# Nanobody substitutions against a Maritalea DUF3224 protein

The target is a DUF3224 domain-containing protein from Maritalea.

Target sequence: MKLSGTYTHFAWDETVVKQINDQQKLSEALVKEEFDGDLKGSASIKMQIFYCEEGTAQYHGFRLFNGTLKGEQGTLTILETGTWTKDKATTNWQIVEGSGTGAFEGATGNGGYEAGHTKQVDWHLELTR

Starting nanobody, numbered sequentially: QVQLVESGGGLVQPGGSLRLSCAASGIIGMIQGMGWYRQAPGKQRELVARSLYGSLTSYADSVKGRFTISRDNDKSTVYLQMNSLKPEDTAVYYCNIDWYNNNTKKVEDSWGQGTQVTVSS

Folding the sequences together gives this model.
């Protein structure tokens, strides 16, 4: 099934793990998110962010979603990987197989988003169960 | 209510420096982005510099290498260090934030009143 919706961040707690030079560093972030659309609820993502050149970064993390799939309750874990270049995020999502509960039992699939300096992120997810 | 208080503008000679500050208060939520825009008479407001989530920065091409944005998240304050100022930098500089409002559950924009920067001999 093809799913779509939005999310926005409502908490962002980032800590520098290692400063390499004036431009380059590794950070860890815990980010809390509110989802709407075909997935409605909240998520937390723990990610690592590597800042390379000015205005660029690469990141990965596990997003723990808790909410509804079109009104049916469950939980789901999504692996996120992506890049930030020229004020734009390009992100891939992969459902962690075996992570789904309730509405997400047996779920697999992929998705992602592209987002700039927007107030909310428009995401897509193709889910199979 | 959200308030943005800008300071640090003024009159400066070409090649001089100024440091702008903008302190945000009254935020019940999370500040996502903080930045500076400018508007010269008869021109459109343009982005000068922006800091997103504290670590991602972007600059207008015309100010790269001369201006540096920084922020202090504990003080909800953004700074713009402006070096090697040119007459073309003369404008009103506006502080802008976007922030997640815990009460409305929406991201909102807030703007300062502006501070004048004048670069002339």
């Amino acid at each position: 099934m093809k799913l779509s919706g939005t999310y926005t961040h409502f908490a962002w707690d980032e800590t520098v793990v290692k400063q390499i030079n004036d431009q380059q560093k590794l950070s860890e972030a815990l980010v809390k998110e509110e989802f709407d659309g075909d997935l409605k609820g909240s998520a937390s993502i723990k990610m690592q962010i590597f800042y390379c050149e000015e205005g660029t970064a690469q990141y990965h993390g596990f997003r723990l979603f808790n909410g509804t799939l079109k009104g049916e309750q469950g939980t789901l874990t999504i692996l996120e990987t992506g890049t930030w270049t020229k004020d734009k995020a390009t992100t891939n999502w992969q459902i962690v197989e075996g992570s789904g509960t309730g509405a997400f039992e047996g779920a697999t699939g992929n998705g992602g988003y592209e987002a700039g300096h927007t107030k909310q992120v428009d995401w897509h997810l193709e889910l199979t169960r | 209510q959200v308030q943005l208080v800008e300071s640090g503008g003024g009159l400066v000679q070409p090649g001089g420096s100024l440091r702008l500050s903008c302190a945000a208060s009254g935020i019940i939520g999370m500040i996502q982005g903080m930045g500076w825009y400018r508007q010269a008479p008869g021109k459109q407001r343009e982005l000068v510099a922006r800091s997103l989530y504290g670590s991602l920065t972007s600059y207008a091409d015309s100010v790269k290498g001369r201006f540096t944005i920084s922020r202090d998240n504990d003080k909800s304050t953004v700074y713009l260090q402006m070096n090697s100022l040119k007459p073309e930098d003369t404008a009103v500089y506006y502080c802008n934030i976007d922030w997640y409002n815990n009460n409305t559950k929406k991201v909102e924009d807030s703007w300062g009143q502006g501070t004048q920067v004048t670069v002339s001999s």

All structures and binding outcomes here are computed predictions, with no experiments behind them.

## Round 1: Met30Gln/Arg50Ile/Tyr53Phe

Binder Met30 lies along target His9 to Trp12, Arg50 touches target His117, and Tyr53 contacts target His9 and Trp12. I'd flag this variant as probably looser than the parent, the best design so far. No reliable pose emerges to explain why, and the starting design stays.

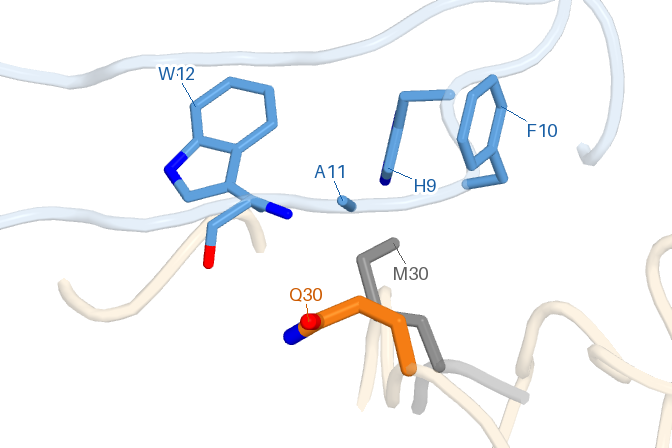
Met30Gln beside target His9 to Trp12, with old side chains gray, new ones orange and target residues blue. Throughout, dashed lines are the polar contacts of just the one model drawn; some don't hold up in repeat predictions, and the text doesn't count them.

## Round 2: Gln32Arg/Gly54Ser

Binder Gln32 hydrogen-bonds to target Thr8 and the His9 backbone, while Gly54 has no steady contact. With these substitutions, predicted binding improves, and both carry forward. Arg32 reaches the backbone of target Thr118 and Lys119, Ser54 hydrogen-bonds to target Glu14, and Asp98 to target His117. Arginine's reach and serine's hydroxyl may both contribute.

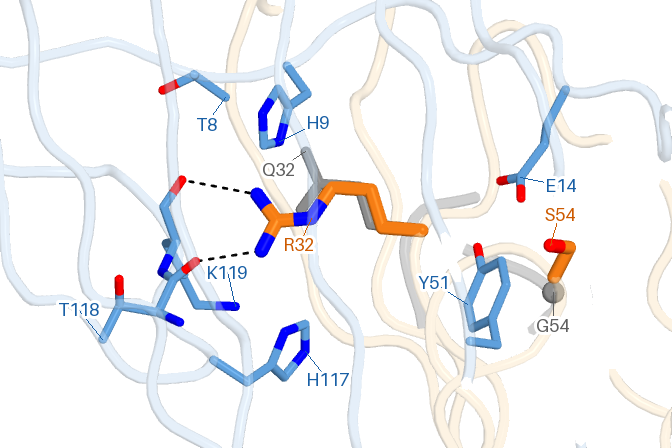
Gln32Arg/Gly54Ser with target Thr8, His9, Glu14, Thr118 and Lys119.

## Round 3: Tyr53Leu/Tyr59Asp

Binder Tyr53 hydrogen-bonds to target His9 and rests against it and Trp12; Tyr59 touches target Glu54. Next to the parent, which stays, the variant is predicted to bind worse. Leu53 keeps the packing without the hydrogen bond, and Asp59 loses contact, perhaps repelled by the target's glutamate.

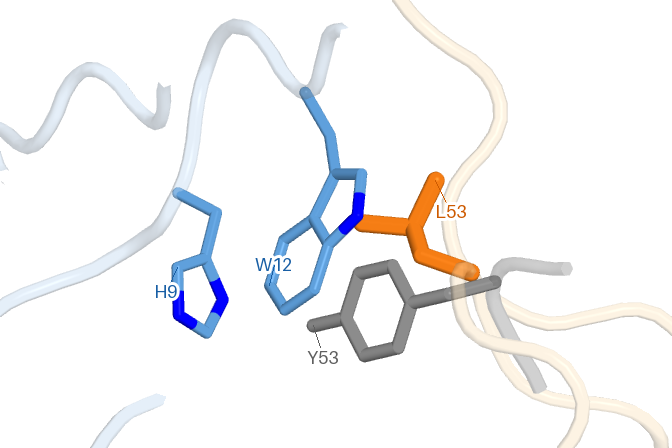
Tyr53Leu with target His9 and Trp12.

## Round 4: Tyr53Leu/Asp98Lys

Binder Tyr53 sits against target His9 and Trp12, and Asp98 hydrogen-bonds to target His117. The modelled hold becomes far looser, so the pair is dropped. No dependable pose forms. Since leucine allowed one in round 3, I suspect the charge reversal at 98.

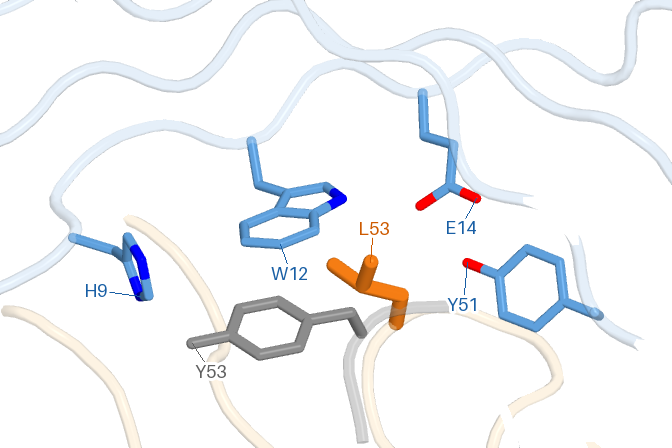
Tyr53Leu overlaid on the parent's pose, near target His9 and Trp12.

## Round 5: Leu52Glu/Val107Leu

Binder Leu52 packs against target Trp84 and His117, and Val107 against target Lys119. Predicted affinity is much lower, and the parent stands. Leu107 adds target Thr8, while Glu52 hydrogen-bonds to His117 but loses Trp84. A carboxylate is probably a poor replacement for nonpolar contact with that ring.

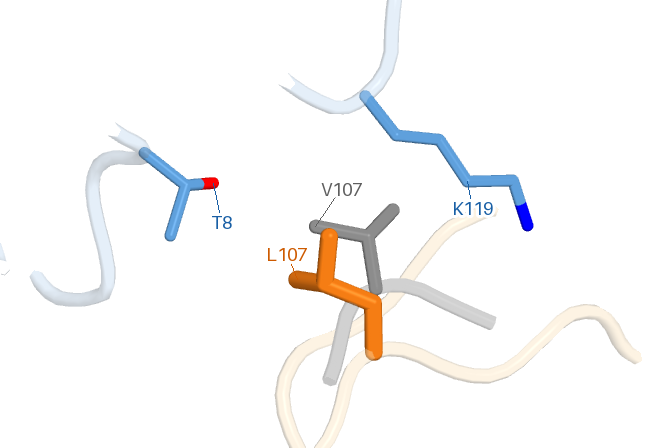
Val107Leu with target Thr8 and Lys119.

## Round 6: Tyr53Lys/Ser55Gly

Binder Tyr53 meets target His9 and Trp12, while Ser55 hydrogen-bonds to target Lys25 and touches Tyr51. This one is probably far looser than the parent and is discarded. Its placement is uncertain; either the added charge or the missing serine hydroxyl could be responsible.

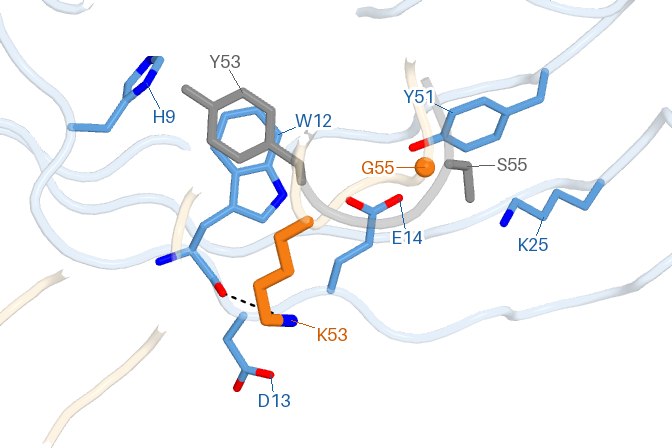
Tyr53Lys/Ser55Gly with target His9, Trp12, Lys25 and Tyr51.

## Round 7: Tyr53Ala/Trp99Tyr/Tyr100Trp

Binder Tyr53 contacts target His9 and Trp12, and Trp99 has no steady partner. Tyr100 covers target Thr8 and Phe10 and hydrogen-bonds to Glu34. With all three in place, the model favors the variant, which becomes the parent.

Trp100 packs against Thr8, Phe10 and Glu34, Ala53 still touches His9 and Trp12, and Tyr99 stays out of contact. Binder Ser54 trades target Glu14 for Trp12, and Asp98 loses its hydrogen bond. The broader indole may help, though no substitution is isolated.

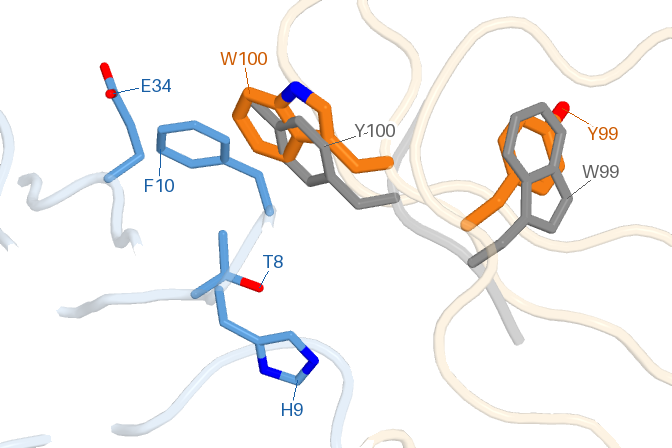
Tyr100Trp and Trp99Tyr with target Thr8, Phe10 and Glu34.

## Round 8: Met30Arg/Leu52Met

Binder Met30 runs along target His9 to Trp12, and Leu52 touches target Trp84 and His117. Against the parent, the variant is predicted to bind better, and both substitutions are kept. Arg30 packs against target Ala11, hydrogen-bonds to the Trp12 backbone and forms a salt bridge with Asp13. Met52 preserves leucine's contacts, so charge pairing is a likely, though unproven, explanation.

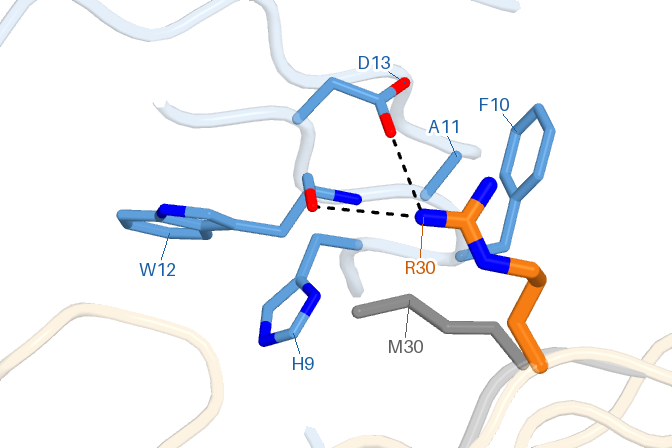
Met30Arg with target Ala11, Trp12 and Asp13.

## Round 9: Met52His/Ser55Gly

Binder Met52 touches target Trp84 and His117. Ser55 hydrogen-bonds to target Glu14 and Lys25 and, through its backbone, to Tyr51. The computed effect is a much looser hold, so neither is kept. His52 loses Trp84, as glutamate did, and Gly55 only grazes Tyr51. Both losses plausibly matter.

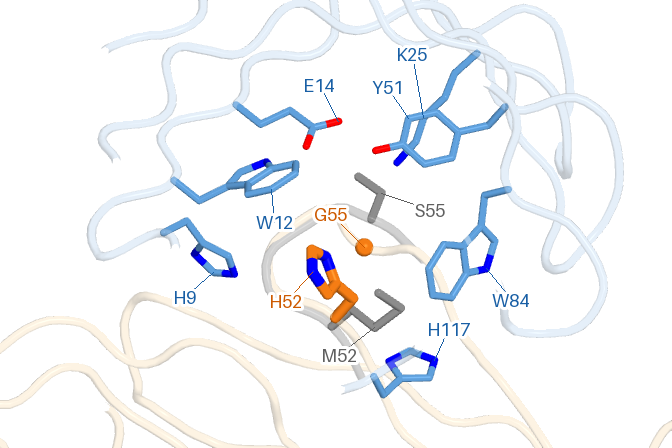
Met52His/Ser55Gly with target Glu14, Lys25, Tyr51, Trp84 and His117.

## Round 10: Arg30Leu/Leu56Pro

Binder Arg30 pairs with target Asp13, and Leu56 nestles among target Tyr51, Gly55, Thr56, Ala57 and Trp84. Predicted affinity falls sharply, leaving the parent in place. No convincing complex appears. Leucine cannot make the salt bridge, and proline may distort CDR2.

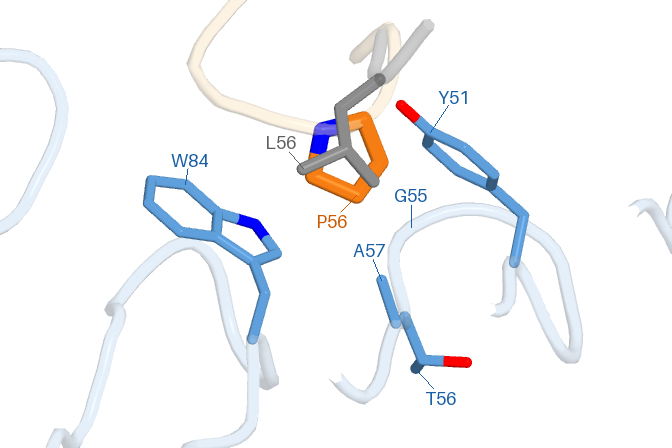
Leu56Pro with target Tyr51, Gly55, Thr56, Ala57 and Trp84.

## Round 11: Arg32Tyr/Leu56Tyr/Asp98Leu

Binder Arg32 hydrogen-bonds to target Thr8 and the backbone of His9 and Lys119. Leu56 occupies the target's Tyr51/Trp84 patch, and Asp98 has no steady contact. I'd flag this as probably far weaker, and it is dropped. The pose is unresolved, though tyrosine presumably cannot reproduce arginine's hydrogen bonds.

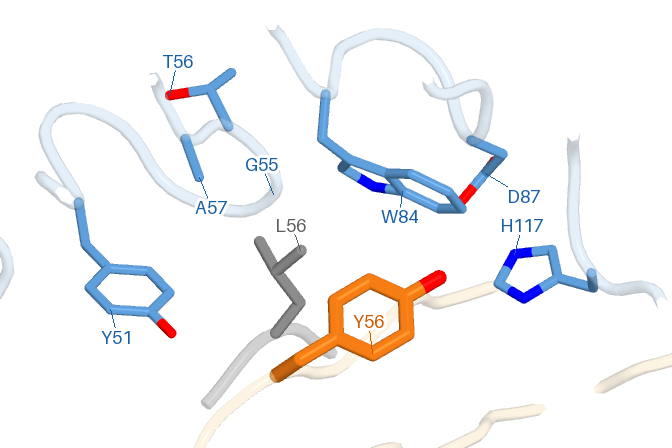
Leu56Tyr overlaid on the parent's pose, near target Tyr51 and Trp84.

## Round 12: Arg32Tyr/Ser54Arg

Binder Arg32 links target Thr8, His9 and Lys119, while Ser54 rests against target Trp12. With this pair, predicted binding is much worse, and the parent remains. The model cannot settle on a pose. Tyr32 is again suspect, but Arg54 could also crowd Trp12.

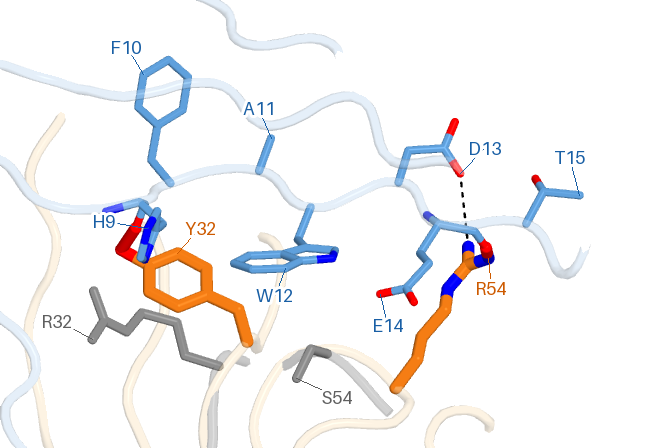
Arg32Tyr/Ser54Arg with target His9 to Thr15.

## Round 13: Leu56Glu/Asp98Leu

Binder Leu56 packs against target Tyr51 and Trp84, while Asp98 lacks a steady partner. Next to the parent, this is predicted to bind far worse and is set aside. There is no trustworthy pose, but burying a charge in a largely nonpolar patch would be costly. Leu98 may contribute too.

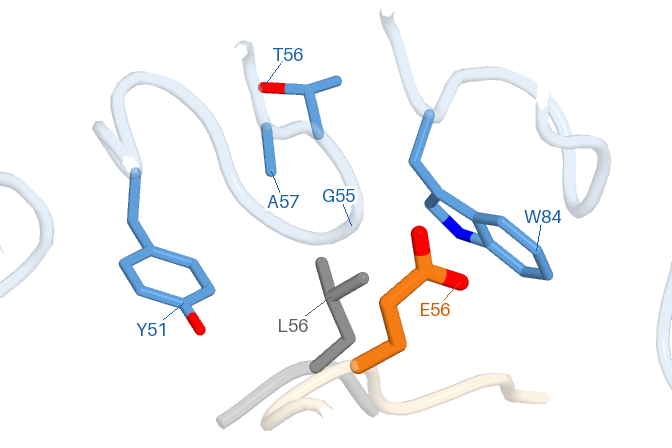
Leu56Glu overlaid on the parent's pose, near target Tyr51, Ala57 and Trp84.

## Round 14: Arg32Gln/Ser54Gly

Binder Arg32, spanning target Thr8, His9 and Lys119, and Ser54, against target Trp12, revert to their starting residues. The predicted hold loosens greatly, so the parent stays. No clear pose survives, although the starting design had one with these residues. Later substitutions may depend on the round 2 pair.

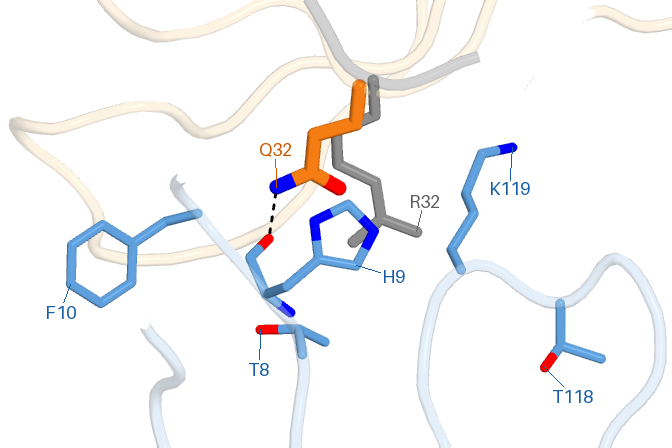
Arg32Gln with target Thr8, His9, Thr118 and Lys119.

## Round 15: Arg30Phe/Trp100Tyr

Binder Arg30 bonds to target Trp12 and Asp13, and Trp100 covers target Thr8, Phe10 and Glu34. Modelled affinity is lower, and the pair is not kept. Phe30 packs along target His9 to Trp12 without the salt bridge, and Tyr100 misses Glu34. Binder Arg32 also loses its hydrogen bonds to Thr8 and His9. The extra packing apparently cannot compensate.

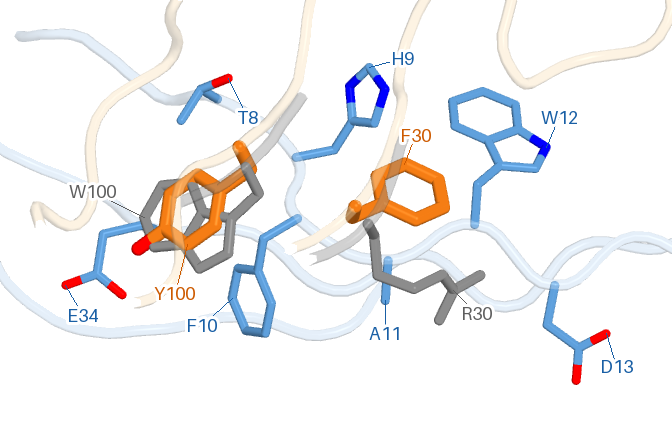
Arg30Phe/Trp100Tyr with target Thr8 to Asp13 and Glu34.

## Round 16: Arg50Gly/Leu56Tyr

Binder Arg50 leans on target His117, and Leu56 on the target's Tyr51/Trp84 patch. This variant is probably far looser than the parent and goes no further. With no credible pose, lost His117 packing and a poorly fitting tyrosine both remain possible causes.

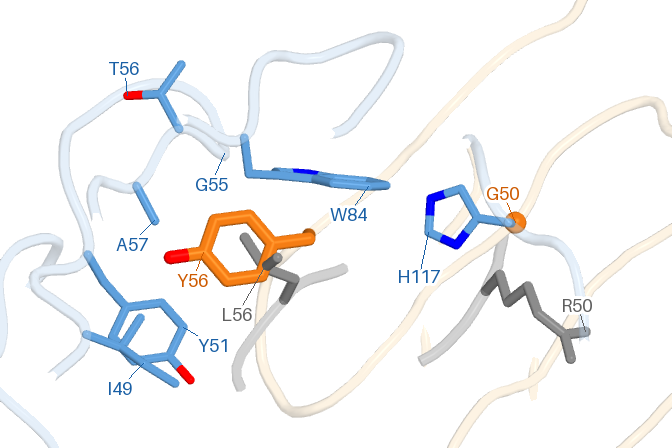
Leu56Tyr and Arg50Gly with target Tyr51, Trp84 and His117.

## Round 17: Ser55Asp/Leu56Phe

Binder Ser55 hydrogen-bonds to target Glu14, Lys25 and Tyr51, and Leu56 touches target Tyr51, Gly55 to Ala57 and Trp84. With these substitutions, predicted binding is worse, so the parent holds.

Asp55 forms a salt bridge with Lys25 but loses Glu14, which may repel it. Phe56 reaches target Ile49 and Tyr59 while leaving Gly55 and Thr56. A ring evidently fits here, and the contacts alone don't fully explain the decline.

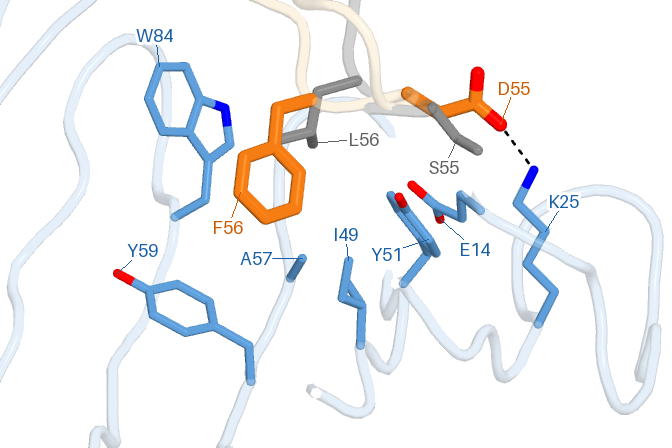
Ser55Asp/Leu56Phe with target Glu14, Lys25, Ile49, Tyr51 and Trp84.

## The final design

The best design comes from round 8 and carries Met30Arg/Gln32Arg/Leu52Met/Tyr53Ala/Gly54Ser/Trp99Tyr/Tyr100Trp. It has a confidently modelled interface and is predicted to bind far better than the start.

Final sequence: QVQLVESGGGLVQPGGSLRLSCAASGIIGRIRGMGWYRQAPGKQRELVARSMASSLTSYADSVKGRFTISRDNDKSTVYLQMNSLKPEDTAVYYCNIDYWNNNTKKVEDSWGQGTQVTVSS

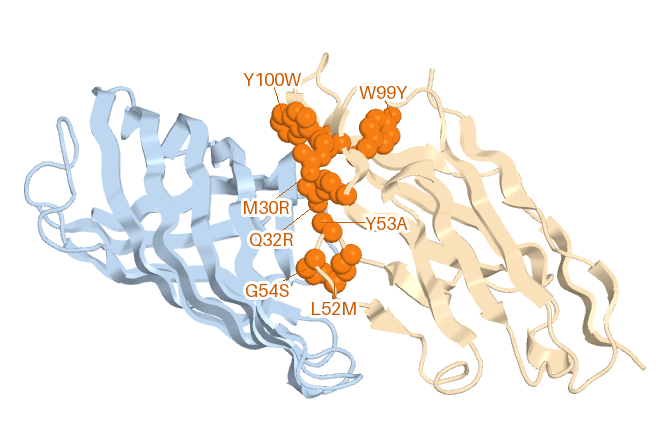
The whole final complex, with the target pale blue, the binder pale orange and side chains that differ from the start as orange spheres.

## What this target wants

Substitutions always came in groups, so these preferences are inferences. In CDR1, the predictions favor arginine at 30, pairing with target Asp13, and at 32, hydrogen-bonding to target Thr8, His9 and Lys119. In CDR3, they favor tryptophan at 100 over target Thr8, Phe10 and Glu34, with Val107 and Asp109 retained against target Lys119.

In CDR2, they favor flexible nonpolar side chains beside target Trp84: methionine or leucine at 52 and leucine at 56. Small residues at 53 and 54 suit target Trp12, and serine at 55 can bond to both target Glu14 and Lys25. Binder Arg50 and Ser58 remain against target His117 and Asp87, respectively.

The predictions argue against variants with glutamate or histidine at 52, glycine at 55, glutamate, proline or aromatic rings at 56, or either CDR1 arginine replaced.